The target is an ASCH domain-containing protein from Hyphomicrobiales.

Target sequence: MATVDTFFIQPFRTHRKRLVPGQRVLAKTKHHALRDGERLGRTAEGLAVIHVSADDETGEVSALDVLARHGLIPEEFEEQIRAL

Starting antibody Fv, with VH and VL each numbered sequentially: VH: QVQLVQSGAEVKKPGASVKVSCKASGYTFTDHIIHWVRQAPGQGLEWVGWIDPEVGQTFYAQKFRGRVTMTRDTSISTAYMELSRLRSDDTAVYYCAREIIGEASLSSWLDPWGRGTLVTVSS VL: QAVLTQPPSVSGAPGQRVTISCTGSSSFNLRRKDVHWYQQLPGTAPKLLIYENNKRPSGVPDRFSGSKSGTSASLAITGLQAEDEADYYCQSSSWITNRTVFGGGTQLTVL

Predicted complex (target, then binder):
């Protein structure tokens, strides 16, 4: 069983006065995630840059870090992060 | 009306490869991830992975890593799944399905599904 | 294999109520995750039946309902009809790990 690290960007946009999630963007490395997150963050209404460590087979999460936040982030998202 | 139309049945020998297509219509192809799910005869649903058609990024279930390749052609709104080094236990119906992301919980579900492509691997 | 646990089979007589459970595990906990349900009639592709725990797409009769409590979800079918004889799958996802998971499926027999 192996722990794998995944880096991705979770965008958010406004739809009918609510922040809703957009389509996630995977990155190969922490550096790519931060660079692409900064670039996308200039035009996005909101996004978060995320690093997850999880078991590759089961998907069990061992660590989650929000590496950067840009713009508007839904409170529901923040609550989910805090509950881990 | 949203549709996913899949290519026809394939018969293959062990060691060969198969490429299944999934043509989308009725929506903006690049706005939704496409999942591939297979079902062996008499068995349950087994998730293979997904492709983001806008950027071409993929994520594969561990079991299929190294044998599966998912691609797309945005000019014809078509996703592809190729499975290599086929074995008899790869005999299954292969479905494509469109991902919908929920607004409240970041959850996702699949709607619609293609009708499936039967891939038979026998000597 | 199946990350979510469903009973392999359930049965009921016409007009009765049946329920199908869907339970997570320690490695994939359904707390704070939504559950979706699919009906697969013999020889056909799965069709979305219930999404976001308890919502029905247009065209799905209200005798199909879903619920979720903590780490377990349930599909209920009331007024059971012969055409309800099918396989039923629950499904969930983890946006954190980019994975989609299915239950093992439940074969419903109408007696």
């Amino acid at each position: 069983m192996a722990t794998v690290d995944t880096f991705f960007i979770q965008p958010f946009r406004t739809h009918r006065k609510r922040l809703v999630p957009g389509q996630r963007v995977l990155a190969k490395t922490k550096h790519h995630a931060l660079r692409d997150g900064e670039r996308l963050g200039r035009t996005a209404e909101g996004l978060a840059v995320i690093h997850v460590s999880a078991d590759d087979e089961t998907g069990e999460v061992s660590a989650l870090d929000v590496l950067a936040r840009h713009g508007l982030i839904p409170e529901e998202f923040e609550e989910q992060i805090r509950a881990l | 009306q949203v549709q996913l139309v899949q290519s026809g049945a394939e018969v293959k020998k062990p060691g060969a490869s198969v490429k299944v297509s999934c043509k989308a219509s009725g929506y903006t192809f690049t706005d939704h991830i496409i999942h591939w799910v297979r079902q062996a005869p008499g068995q349950g649903l087994e998730w293979v992975g997904w492709i983001d058609p806008e950027v071409g990024q993929t994520f594969y279930a561990q079991k299929f890593r190294g044998r599966v390749t998912m691609t797309r052609d945005t000019s014809i709104s078509t996703a592809y799944m190729e499975l290599s080094r086929l074995r008899s236990d790869d005999t299954a119906v292969y479905y494509c399905a469109r991902e919908i992301i929920g607004e409240a919980s970041l959850s996702s579900w699949l709607d619609p599904w293609g009708r499936g492509t039967l891939v038979t691997v026998s000597s | 294999q199946a990350v979510l646990t469903q009973p392999p089979s359930v049965s009921g007589a016409p007009g009765q109520r049946v329920t199908i459970s869907c339970t997570g595990s320690s490695s994939f906990n359904l707390r704070r995750k939504d559950v979706h349900w699919y009906q697969q009639l013999p020889g056909t592709a799965p069709k979305l039946l219930i999404y976001e725990n308890n919502k029905r797409p247009s065209g799905v009769p209200d005798r199909f309902s879903g619920s979720k409590s903590g780490t377990s979800a349930s599909l209920a079918i009331t007024g059971l009809q012969a055409e309800d004889e099918a396989d039923y799958y629950c499904q969930s996802s983890s946006w954190i790990t980019n994975r989609t998971v299915f239950g093992g499926g439940t074969q419903l027999t109408v007696l």

Every statement about binding here comes from a computed assessment of a modelled structure, and nothing is measured.

## Trial 1: VH 31

VH Asp31Met, in CDR-H1, is predicted to weaken binding. The aspartate only grazes target Gln23, and the methionine variant cannot be placed reliably on the target, so the contacts do not explain the loss. The starting sequence remains the working design.

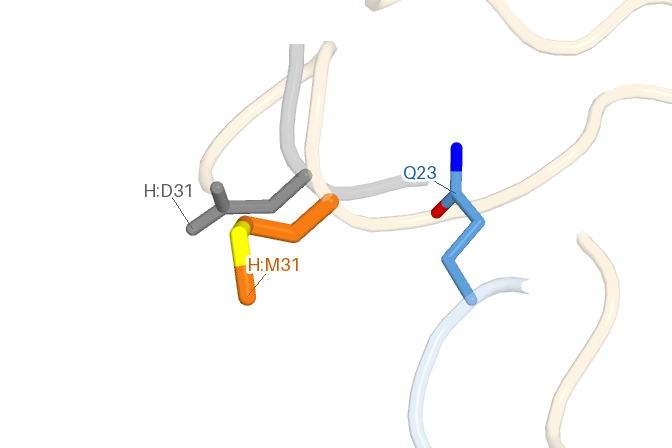
VH Asp31Met beside target Gln23, with the old side chain gray, the new one orange and the target blue. Each close-up shows one of several predicted models, with close polar atoms joined by dashes; a bond that most other predictions lack is treated as absent in the text.

## Trial 2: VH 31 and 106, VL 99

With VH Asp31Pro, VH Leu106Ile and VL Arg99Glu, predicted affinity falls sharply. No dependable pose emerges. In the working design, VH Leu106 rests on target Pro21 and Phe77, while VL Arg99 forms a salt bridge with target Asp56 and hydrogen-bonds to its backbone. Glutamate would plausibly repel that aspartate, though the other changes may share the blame. None is kept.

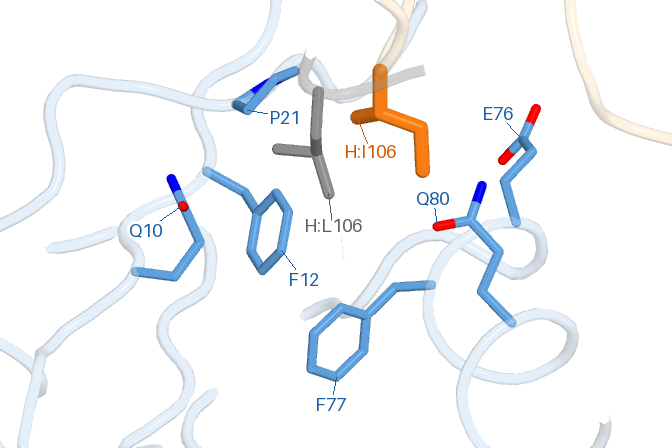
VH Leu106Ile near target Gln10, Pro21 and Phe77.

## Trial 3: VH 57 and 99, VL 95

Together, VH Gln57Phe, VH Glu99Asp and VL Trp95Ile are predicted to diminish binding greatly, and are dropped. The new pose is uncertain, but each change puts something at risk. Phenylalanine cannot reproduce the hydrogen bond from VH Gln57 to the target Leu26 backbone, and the shorter aspartate may strain the salt bridge to target Arg24. Isoleucine lacks the broad ring that VL Trp95 lays against target Phe8, Ile50 and Phe77.

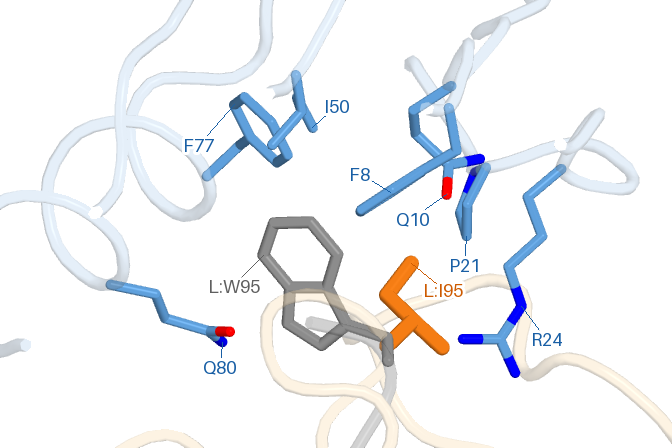
VL Trp95Ile among target Phe8, Ile50, Phe77 and Gln80.

## Trial 4: VL 96

The VL Ile96Glu variant is predicted to bind far more tightly and becomes the working design. This CDR-L3 isoleucine sits against target Val52, Leu64 and Leu84, which glutamate only brushes. Neighboring VL Trp95 shifts from target Ile50 to Leu64, VH His32 gains a backbone hydrogen bond to target Gln23, and VH Trp50 leaves target Arg24. A charge beside a hydrophobic patch is usually costly, so the gain may reflect this wider resettling, but the contacts give no clear reason.

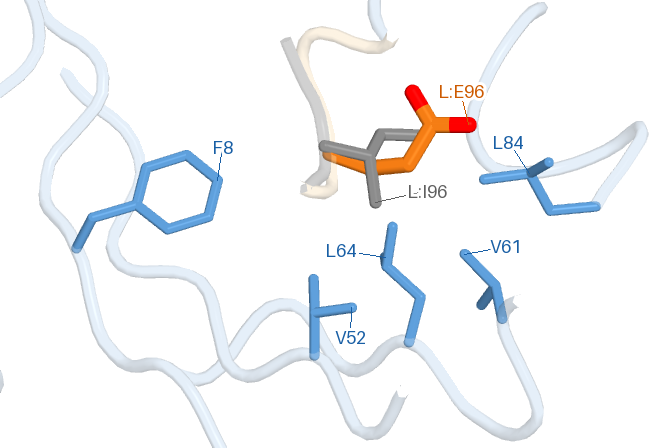
VL Ile96Glu facing target Val52, Leu64 and Leu84.

## Trial 5: VL 98

Predicted affinity is lower with VL Asn98Ser, so asparagine stays. Serine preserves the hydrogen bond to target Arg24 and also leans against that residue, while VH Ile33 adds a backbone hydrogen bond to target Gln23. These contacts do not account for the decline.

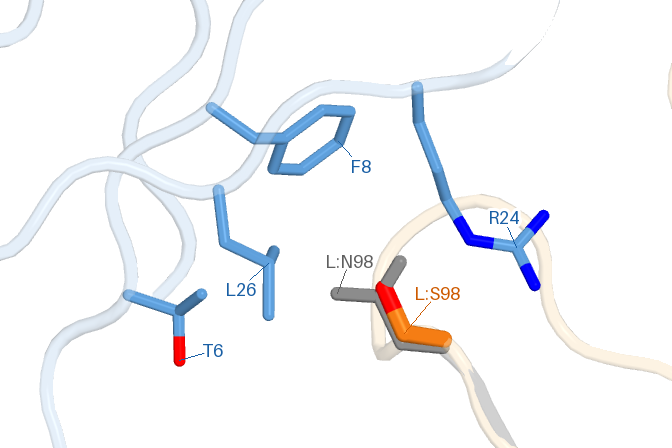
VL Asn98Ser next to target Arg24 and Leu26.

## Trial 6: VH 102, VL 26 and 27

Combining VH Gly102Phe, VL Ser26Arg and VL Ser27Ala is predicted to weaken binding. In CDR-H3, glycine lightly touches target Pro21, whereas phenylalanine finds no stable partner. In CDR-L1, arginine only skims target Glu60, as serine did, and position 27 moves from target Thr58 to Glu60. Contacts elsewhere shift both ways, including loss of the VH His32 bond to target Gln23. No single cause can be assigned, and the set is discarded.

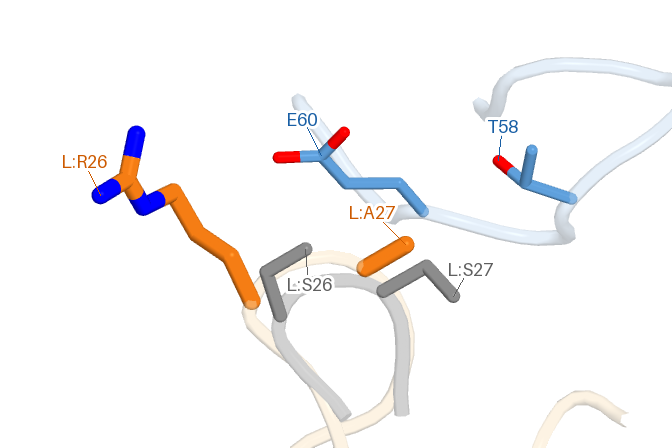
VL Ser26Arg and Ser27Ala beside target Thr58 and Glu60.

## Trial 7: VL 98

VL Asn98Gln is predicted to strengthen binding and is carried forward. Glutamine keeps the hydrogen bond to target Arg24 and lies against both Arg24 and Leu26. VH Trp50 regains target Arg24, VL Glu96 settles onto target Leu64, and the VH Ile33 backbone bond seen with serine reappears. Since serine also contacts target Arg24, glutamine's advantage may be its longer reach to Leu26.

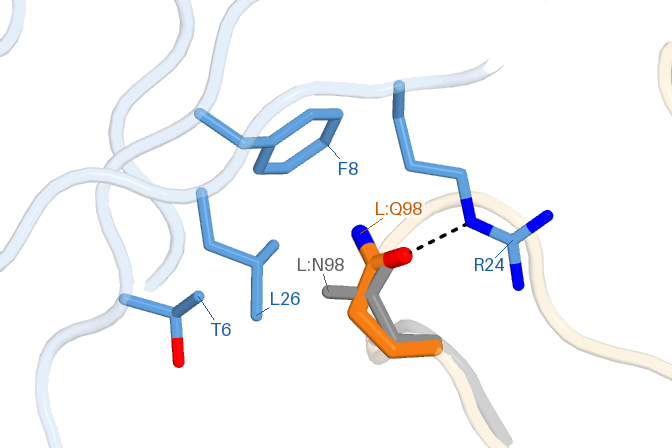
VL Asn98Gln with target Thr6, Phe8, Arg24 and Leu26.

## Trial 8: VH 106

VH Leu106Pro leaves predicted affinity about the same, and leucine is retained. Proline gives up target Gln10 but still covers Pro21 and Phe77, suggesting that a smaller nonpolar residue can do the main job at this CDR-H3 position.

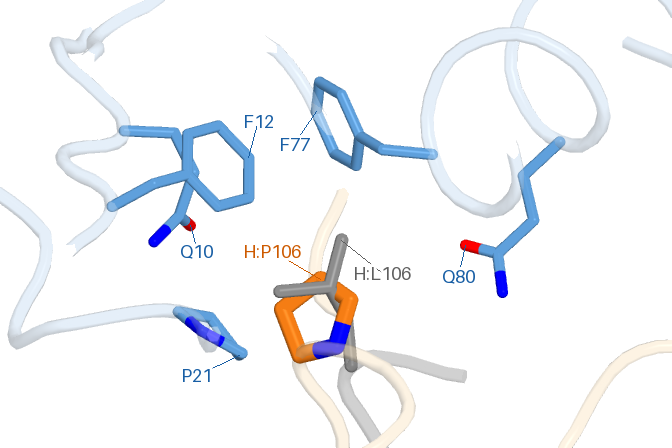
VH Leu106Pro beside target Gln10, Pro21 and Phe77.

## Trial 9: VH 104

Predicted binding hardly moves with VH Ala104Tyr. Alanine just reaches target Glu76, while tyrosine lies against target Arg18. Aromatic rings often pair well with arginine, but this contact brings no evident benefit alone, and the working design keeps alanine.

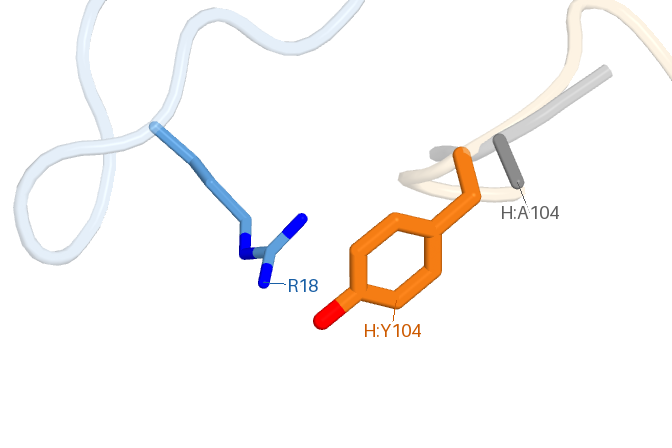
VH Ala104Tyr next to target Arg18.

## Trial 10: VH 101, VL 32 and 95

Predicted affinity falls steeply with VH Ile101Pro, VL Arg32Gly and VL Trp95Arg, and none is adopted. The original residues contact, respectively, target Pro21, target Ala83 and the target's hydrophobic patch of Phe8, Leu64, Phe77 and Ile81. Placing arginine in that patch is a likely cost, though the variant has no trustworthy pose and the changes cannot be separated.

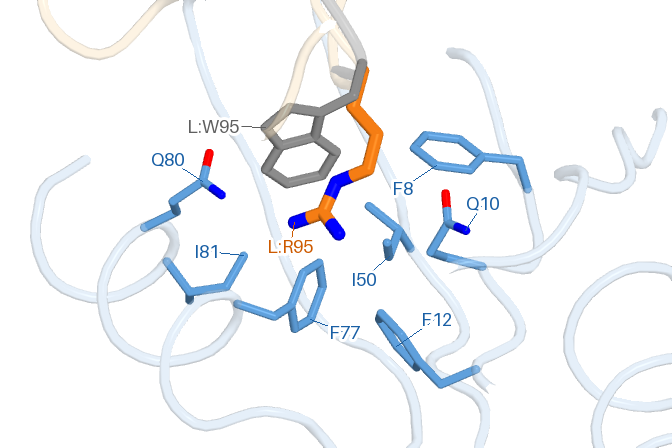
VL Trp95Arg, laid onto the working design's pose, near target Phe8, Phe77, Gln80 and Ile81.

## Trial 11: VL 27, 95 and 99

The variant with VL Ser27Leu, Trp95Gln and Arg99Asn is predicted to bind much more weakly and is set aside. Its placement on the target is unresolved. VL Ser27 makes only glancing contact, so the likelier causes are losing the aromatic ring at VL 95 and the positive charge that pairs with target Asp56.

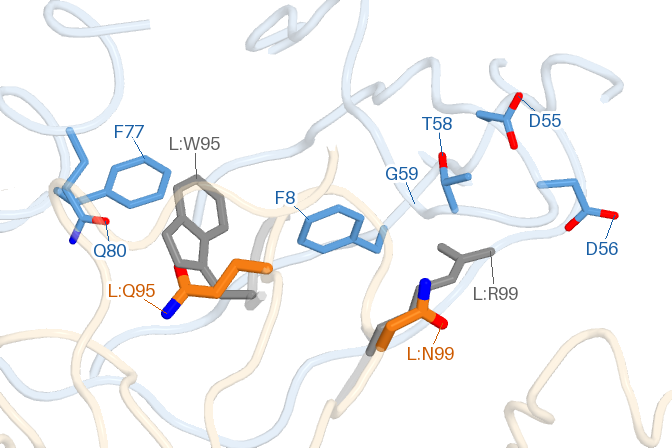
VL Trp95Gln and Arg99Asn, laid onto the working design's pose, near target Phe8, Asp56 and Phe77.

## Trial 12: VH 104

With VH Ala104Asn, predicted affinity is essentially unchanged, so alanine stays. A hydrogen bond to target Arg18 replaces the faint contact with target Glu76. As with tyrosine, reaching that arginine seems insufficient by itself.

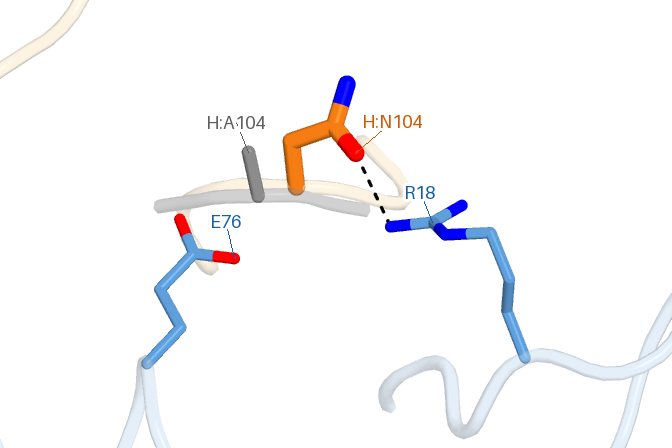
VH Ala104Asn with target Arg18 and Glu76.

## Trial 13: VH 52

VH Asp52Asn, in CDR-H2, is predicted to bind about as well and is not taken up here. Aspartate hydrogen-bonds to target Gln23, whereas asparagine, whose amide can donate a hydrogen, bonds to the target Arg24 backbone. Target Gln23 picks up the VH Thr30 backbone instead, and VL Gln98 loses its packing against target Arg24. The exchanges appear to balance.

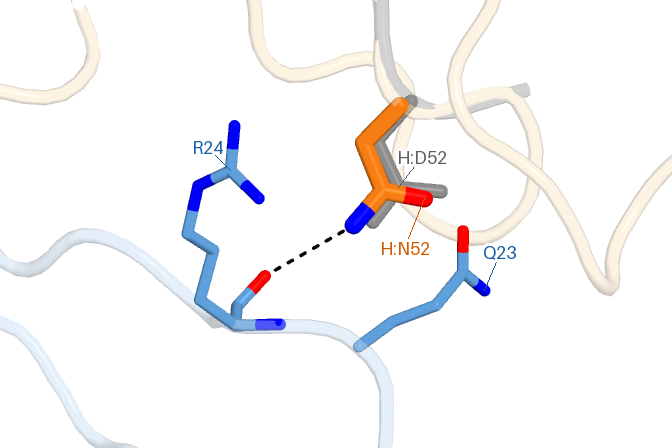
VH Asp52Asn beside target Gln23 and Arg24.

## Trial 14: VL 95

VL Trp95Phe is predicted to diminish binding, so tryptophan remains. Phenylalanine still meets target Phe8, Phe77 and Ile81 and adds Leu84, but it loses target Leu64 and the hydrogen bond to target Gln80. The site seems to favor tryptophan's larger ring and its NH donor over aromatic character alone.

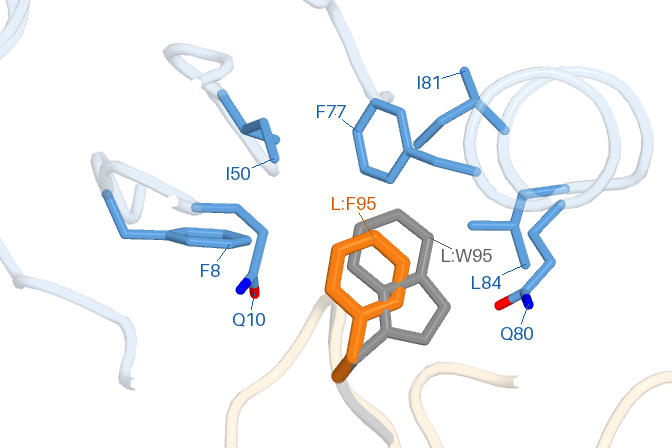
VL Trp95Phe among target Phe8, Phe77, Gln80, Ile81 and Leu84.

## Trial 15: VH 52, 102 and 104

Predicted affinity rises with VH Asp52Asn, Gly102Ser and Ala104Tyr, and all three enter the working design. Asparagine again bonds to the target Arg24 backbone, tyrosine again meets target Arg18, and serine, like glycine, only grazes target Pro21. Target Gln23 trades the backbone of VH His32 for that of VH Asp31. The asparagine and tyrosine were each neutral alone, so the gain may come from serine or from the combination. Serine is untested alone, and its contacts offer no explanation.

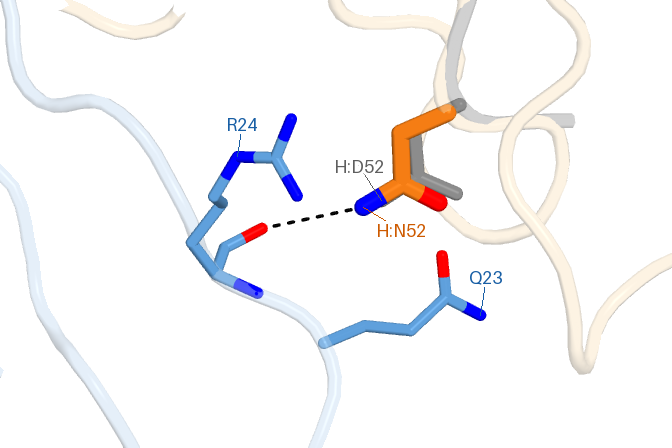
VH Asp52Asn with target Gln23 and Arg24.

## Trial 16: VH 57

VH Gln57Trp is predicted to weaken binding greatly and is rejected. Tryptophan still touches target Leu26 and extends to Lys28, but the hydrogen bond to the Leu26 backbone disappears. Extra surface contact apparently cannot make up for that lost bond, and the ring's bulk may add to the cost.

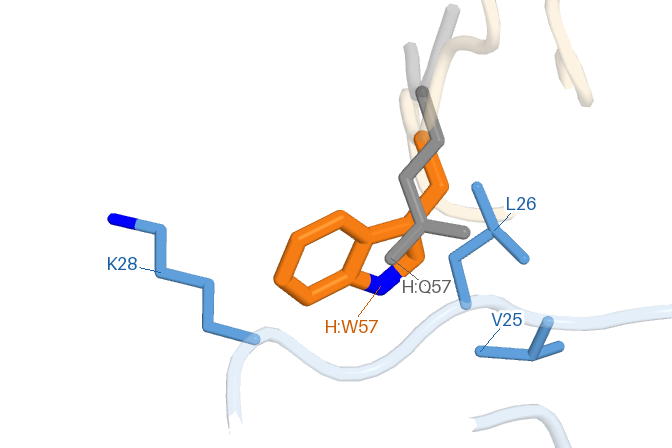
VH Gln57Trp near target Val25, Leu26 and Lys28.

## Trial 17: VH 57

Predicted affinity holds roughly steady with VH Gln57Asp, and glutamine stays. Although shorter and charged, aspartate keeps both the packing against target Leu26 and the bond to its backbone. Set beside tryptophan, this suggests that a modestly sized hydrogen-bonding side chain is what matters here.

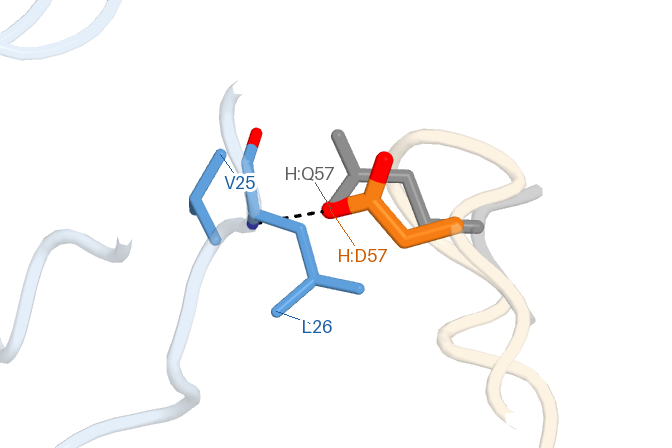
VH Gln57Asp beside target Val25 and Leu26.

## The best design and what the target favors

The best design carries VH Asp52Asn, Gly102Ser and Ala104Tyr with VL Ile96Glu and Asn98Gln, and is predicted to bind far more tightly than the start.

Final sequence: VH: QVQLVQSGAEVKKPGASVKVSCKASGYTFTDHIIHWVRQAPGQGLEWVGWINPEVGQTFYAQKFRGRVTMTRDTSISTAYMELSRLRSDDTAVYYCAREIISEYSLSSWLDPWGRGTLVTVSS VL: QAVLTQPPSVSGAPGQRVTISCTGSSSFNLRRKDVHWYQQLPGTAPKLLIYENNKRPSGVPDRFSGSKSGTSASLAITGLQAEDEADYYCQSSSWETQRTVFGGGTQLTVL

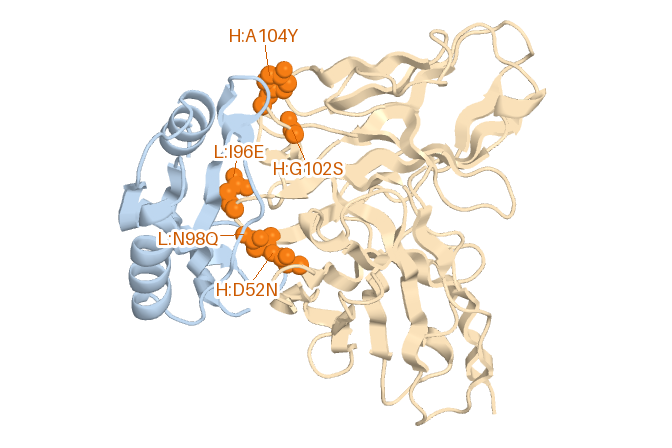
The whole final complex, with the target pale blue, the binder pale orange and side chains that differ from the start as orange spheres.

The predictions favor an interface anchored by CDR-L3. Tryptophan at VL 95 covers target Phe8, Leu64 and Phe77 while hydrogen-bonding to Gln80. Glutamate at VL 96 is strongly preferred to isoleucine, for unclear reasons. Glutamine at VL 98 spans target Arg24 and Leu26 better than shorter polar residues, and arginine at VL 99 pairs with target Asp56, as does VH Arg65.

On VH, the predictions favor a polar residue at 57 that can bond to the target Leu26 backbone. Nonpolar residues at VH 101 and 106 cover target Pro21, and VH Glu99 forms a salt bridge with target Arg24. VH Asn52, Ser102 and Tyr104 help as a set.

They disfavor replacing VL Trp95, even with phenylalanine, as well as a bulky aromatic at VH 57 or methionine at VH 31. Disturbing the salt bridges also looks risky, though that evidence comes only from combined changes. An added contact alone is no assurance of higher predicted affinity.